# Design review: a nanobody against a COQ10 START domain protein

The surface under review was a largely helical patch on the Coenzyme Q-binding protein COQ10 START domain-containing protein, with contributions from strands and loops. It presented a mixture of charged and nonpolar side chains to a 113-residue nanobody.

Target sequence: MPPGDRCAISRRPDCNAATVRSALRIRMDAPLERVFALAADVERWPEWLPHYRYVRRLPNRAGERRFAMGARRGPIPVRWEAIQRPHPSEGVIEFEHTGGVTRGMQVAWRLSQGDDGVDVTIEHQLSLKWPVIGELVASWVIGPQFVEAIARRTLRRIKQLSEDGLGARADEAAL

Starting nanobody: DVQLQASGGGSVQAGGSLRLSCVASQNISRFFIMGWYRQVPGSQRERVALIFGDDIDYAGSVEGRFTISRDNAKNSIYLQMNNLKPEDSAVYYCRAINLLDYWGQGTQVTVSS

Residues are numbered sequentially along each chain, without an antibody numbering scheme. Every structure described here, like every gain, loss or lack of change, was estimated by computation rather than measured. Each step made one substitution in the working design, meaning the best design up to that point.

## Step 1: Ile33Phe

Ile33Phe, in the binder's CDR1, raised predicted affinity and was carried forward. The starting nanobody could not be placed reliably on the target, whereas the variant settled with its Phe33 against target Ala37. An alanine leaves room on a helix face for a broad ring, which may have helped seat the binder.

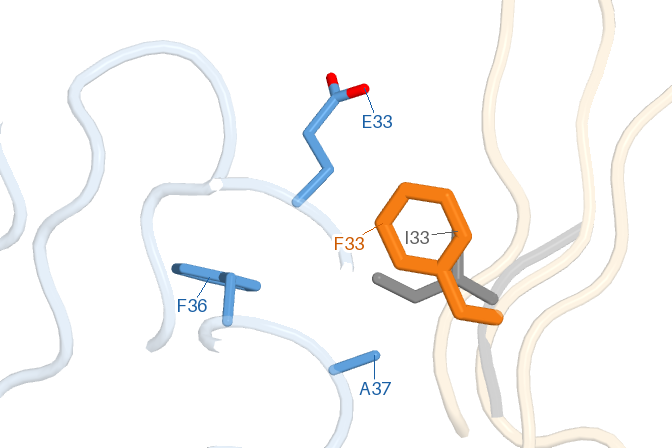
Binder Ile33Phe is shown with the old side chain in gray, the new one in orange, and target Glu33, Phe36 and Ala37 in blue. The close-ups each come from a single predicted structure, whose polar contacts are dashed; the discussion ignores those that don't recur across predictions.

## Step 2: Asp57Val

With Asp57Val in CDR2, the nanobody was expected to be a stronger binder, and it became the working design. Asp57 had made a hydrogen bond to target Ser89, while valine only grazed Pro88 and Ser89. That bond may have been worth less than the cost of drawing a charged group partly out of water beside a proline.

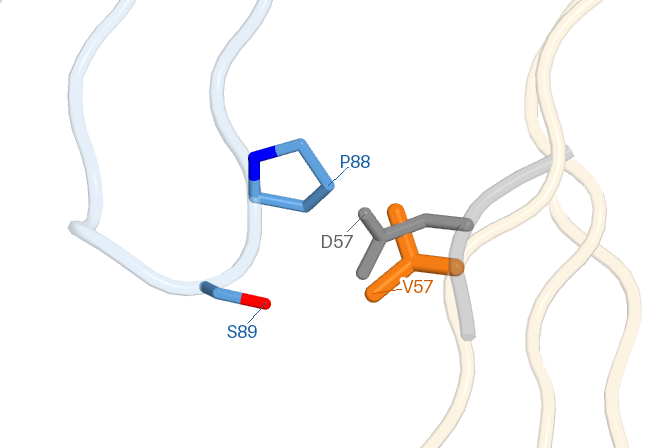
Binder Asp57Val is shown beside target Pro88 and Ser89.

## Step 3: Ile97Leu

Predicted affinity was lower after Ile97Leu in CDR3, so isoleucine stayed. Ile97 had rested against target Ala37, and leucine reached both Ala37 and Arg34. The added contact did not explain the loss, though isoleucine's branch near the backbone may have supported the loop's shape better.

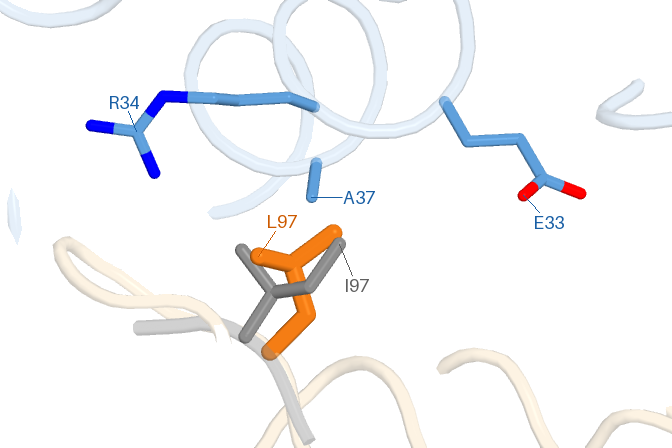
Binder Ile97Leu appears with target Glu33, Arg34 and Ala37.

## Step 4: Arg95Gln

Arg95Gln in CDR3 made predicted affinity much lower and was discarded. Arg95 had formed a salt bridge with target Glu33, and the glutamine variant had no dependable binding position. Glutamine is shorter and uncharged, so the result suggested that this charge pair anchored the interface.

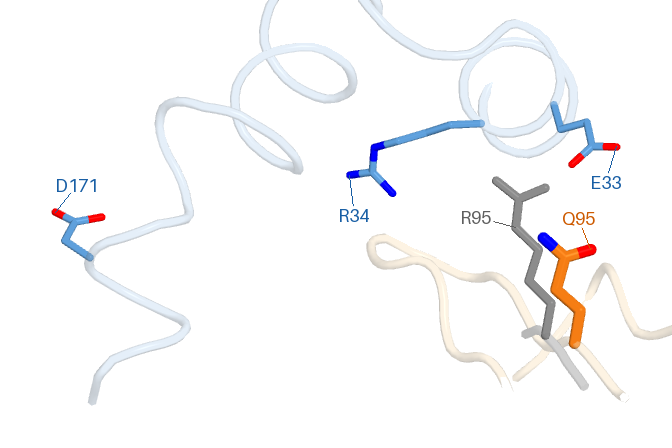
Binder Arg95Gln is drawn with target Glu33, Arg34 and Asp171.

## Step 5: Leu100Tyr

Leu100Tyr in CDR3 left predicted affinity about the same and was not adopted. Leucine had brushed target Arg34, whereas tyrosine lay against Gly165. Glycine offers only backbone to a ring, and covering it apparently brought little net benefit.

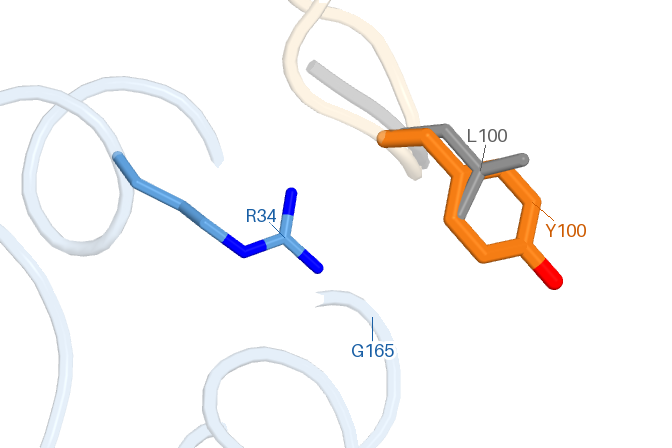
Binder Leu100Tyr is shown near target Arg34 and Gly165.

## Step 6: Asp55Tyr

The CDR2 variant Asp55Tyr was expected to be a weaker binder and was set aside. Asp55 had made marginal contact with target Arg65. Tyrosine packed against Arg65 and Pro86, and the binder's neighboring Asp54 gained a salt bridge to Arg65. These apparent gains left the decline unexplained, although the ring's bulk or the loss of a negative charge near the arginine could have offset them.

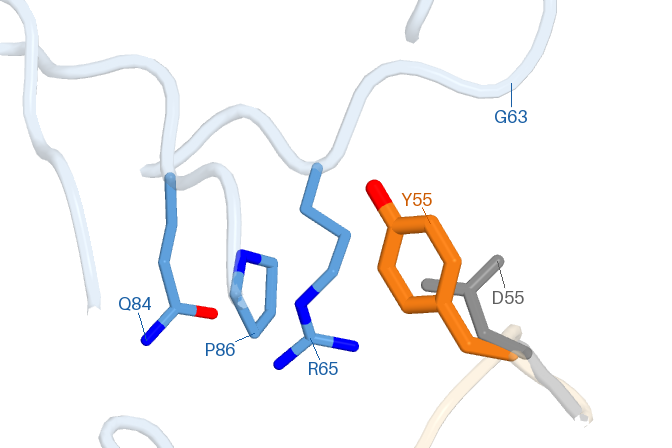
Binder Asp55Tyr appears with target Gly63, Arg65, Gln84 and Pro86.

## Step 7: Leu99Phe

Predicted affinity fell sharply with Leu99Phe in CDR3, and leucine was retained. Leu99 had nestled against target Trp48 and Leu161 while making a backbone hydrogen bond to Arg34. With phenylalanine, no reliable arrangement of the complex emerged. The larger, flatter side chain probably fitted this hydrophobic spot less well.

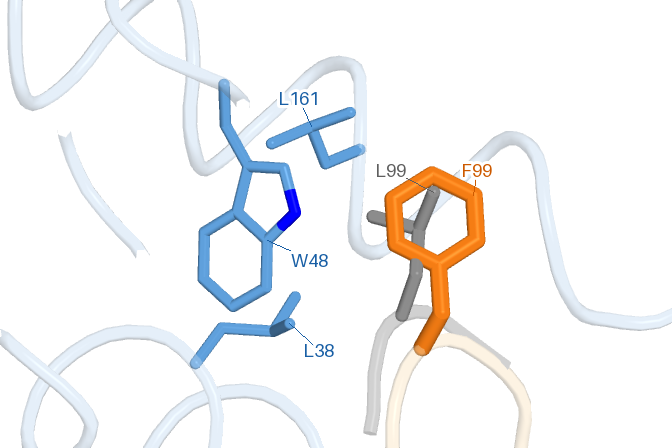
Binder Leu99Phe is drawn with target Leu38, Trp48 and Leu161.

## Step 8: Leu100Met

Leu100Met made no appreciable difference to predicted affinity, and the working design stood. In place of leucine's light touch on target Arg34, the flexible methionine lay along Gly165 and Arg169. As with tyrosine, extra packing from this CDR3 position seemed to add little.

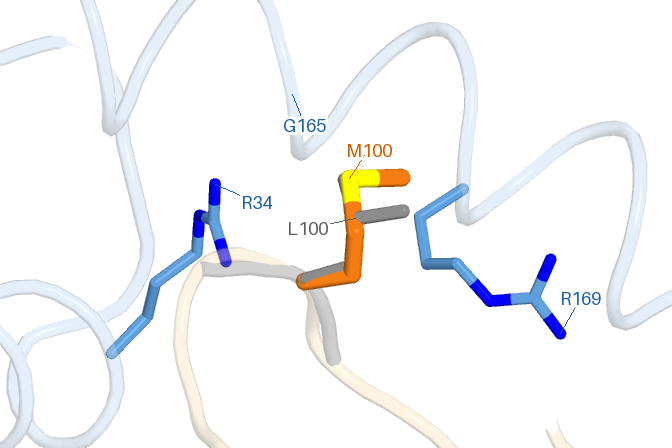
Binder Leu100Met is shown with target Arg34, Gly165 and Arg169.

## Step 9: Phe32Tyr

Phe32Tyr in CDR1 gave higher predicted affinity and joined the working design. Phenylalanine had contacted target Ala40, Asp41 and Arg65. Tyrosine kept the first two, left Arg65, and added Phe36 and Ala37 as the nanobody shifted on the target.

In the new position, binder Arg47 packed against target Glu33, and binder Phe52 against target Glu33 and Phe36. Binder Phe33 lost its contact with target Ala37, and binder Tyr37 lost both its hydrogen bond and its packing with target Glu33. Tyrosine's hydroxyl may have favored a different seating of the ring on this partly polar surface, so the benefit plausibly came from the whole rearrangement.

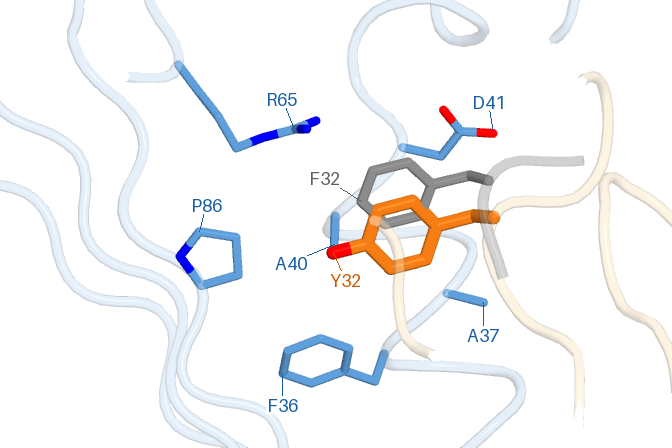
Binder Phe32Tyr appears with target Phe36, Ala37, Ala40, Asp41, Arg65 and Pro86.

## Step 10: Asp101Tyr

Asp101Tyr in CDR3 was expected to give a far weaker binder and was dropped. Asp101 had only skimmed target Arg34 and Ala168, yet the tyrosine variant could not be positioned with confidence. Such light contacts did not account for so large an effect. Longer-range attraction to Arg34, or a role in shaping the loop, may have mattered.

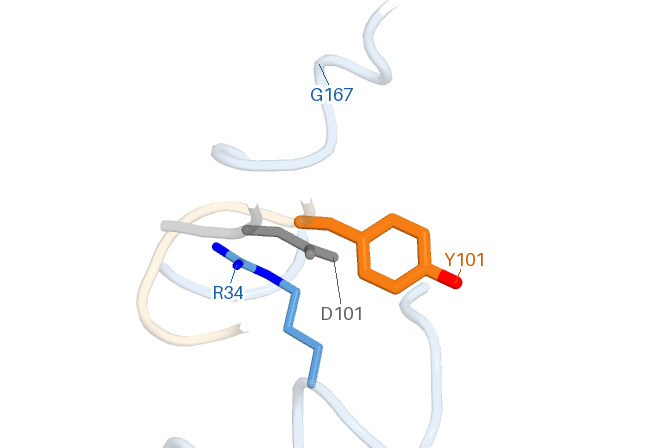
Binder Asp101Tyr is drawn beside target Arg34 and Gly167.

## Step 11: Asp55Tyr with Tyr32 present

Repeated in the design that now carried Tyr32, Asp55Tyr gave much lower predicted affinity, and aspartate stayed. Asp55 had by then come to rest on target Pro88. Tyrosine instead contacted Arg65 and Pro86, while binder Phe52 lost its packing with target Glu33 and binder Val57 lost its packing with target Ser89. The ring was unfavorable in both backgrounds, and here it seemed also to disturb the rest of CDR2.

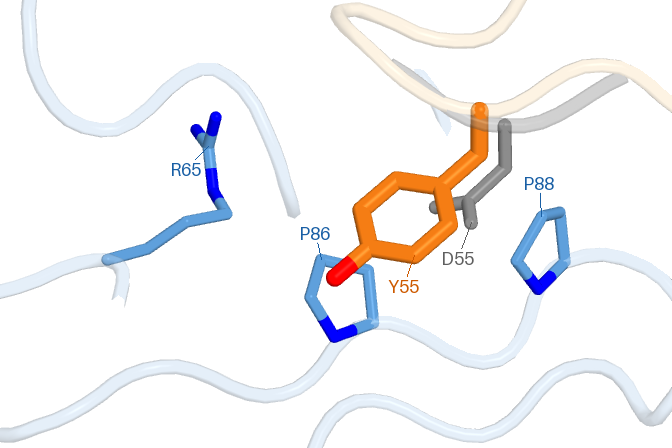
Binder Asp55Tyr is shown with target Arg65, Pro86 and Pro88.

## Step 12: Arg95Glu

A large drop in predicted affinity followed Arg95Glu, which was rejected. The salt bridge from CDR3 to target Glu33 was gone, along with any well-defined placement of the binder. Like charges may have repelled, but neutral glutamine had also fared badly, so loss of the arginine was the simplest explanation for both results.

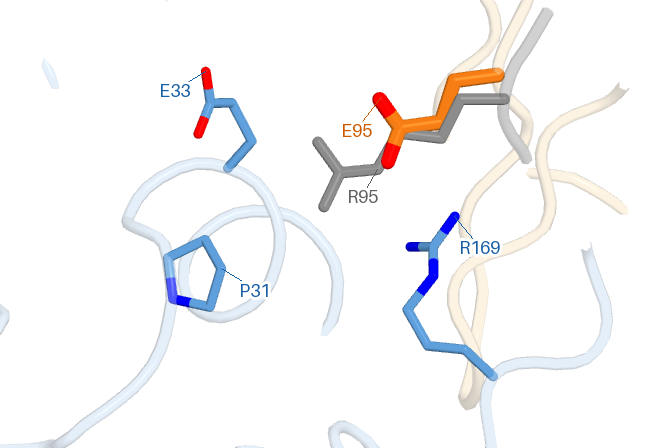
Binder Arg95Glu appears with target Pro31, Glu33 and Arg169.

## Step 13: Leu50Asn

Predicted affinity was essentially unchanged by Leu50Asn in CDR2, so leucine remained. Leu50 had made glancing contact with target Glu33. Asparagine made no consistent target contact, and binder Ile97 also lost its packing against Glu33. Neither contact appeared to contribute much.

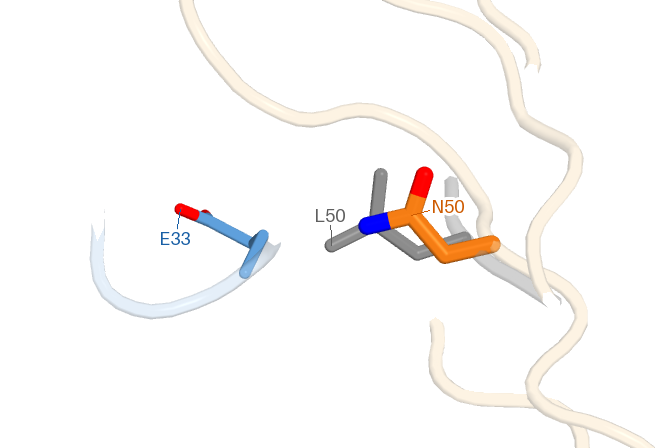
Binder Leu50Asn is drawn with target Glu33.

## Step 14: Leu100Gly

The nanobody carrying Leu100Gly was expected to be a stronger binder and became the working design. Leu100 had by this stage packed against target Leu166 and Gly167. Glycine merely brushed Arg34, and the binder shifted position. Since leucine, tyrosine and methionine had performed alike, side-chain packing here was probably dispensable. Glycine's small size and backbone freedom may have let CDR3 settle more comfortably.

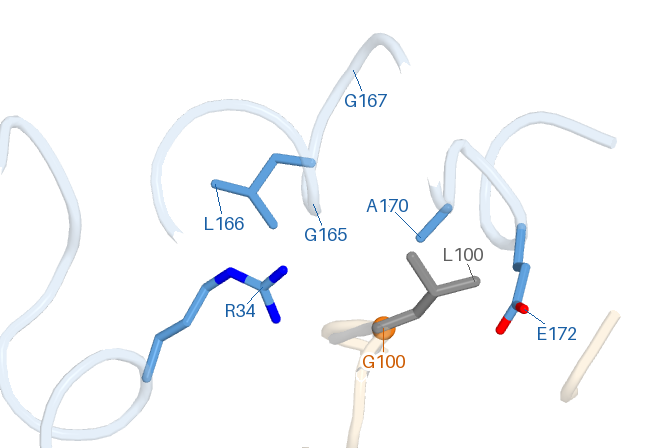
Binder Leu100Gly is shown with target Arg34, Gly165, Leu166, Gly167, Ala170 and Glu172.

## Step 15: Leu99Phe with Gly100 present

Next to the new glycine, Leu99Phe lowered predicted affinity and was not kept. Phenylalanine preserved leucine's backbone hydrogen bond to target Arg34 and its packing against Trp48 and Leu161, so the contacts alone gave no reason for the loss. The penalty was milder than in step 7, perhaps because a more flexible loop partly accommodated an ill-fitting ring.

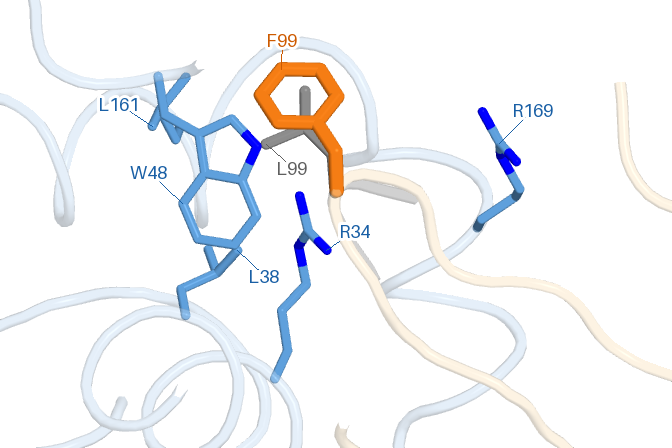
Binder Leu99Phe appears with target Arg34, Leu38, Trp48, Leu161 and Arg169.

## The resulting design

The best design was the one reached in step 14, combining Phe32Tyr, Ile33Phe, Asp57Val and Leu100Gly. Its predicted affinity was much higher than that of the starting nanobody, and its interface was modelled with confidence.

Final nanobody: DVQLQASGGGSVQAGGSLRLSCVASQNISRFYFMGWYRQVPGSQRERVALIFGDDIVYAGSVEGRFTISRDNAKNSIYLQMNNLKPEDSAVYYCRAINLGDYWGQGTQVTVSS

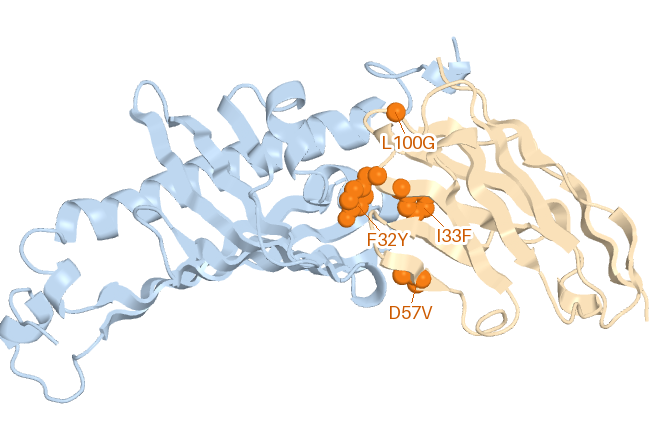
The whole final complex is shown with the target in pale blue, the binder in pale orange, and side chains that differ from the start as orange spheres.

## What this target wants from a binder

The predictions favored a binder organized around target Glu33. In the final model, binder Arg95 and framework Arg47 formed salt bridges with it, framework Tyr37 once more gave it a hydrogen bond, and Phe33, Phe52 and Ile97 packed around it. Of the two arginines only Arg95 was varied, and neither a neutral nor an acidic replacement was tolerated.

Side-chain shape mattered across the rest of the patch. The predictions preferred tyrosine at binder position 32, over target Phe36, Ala37, Ala40 and Asp41, with phenylalanine next to it at 33. They also favored isoleucine at 97, against target Arg34 and Ala37, and leucine at 99, against target Trp48 and Leu161.

In CDR2, the favored arrangement put a small hydrophobic valine at 57 by target Pro88 and Ser89 and kept Asp55 against Pro88, while the unvaried Asp54 paired with target Arg65. In CDR3, it had glycine at 100, followed by Asp101 against target Arg34 and Leu166.

The predictions argued against removing Arg95, exchanging Ile97 for leucine, or introducing tyrosine at 55 or 101 or phenylalanine at 99. Added contact was by itself a poor guide, since several side chains touched more of the target without raising predicted affinity.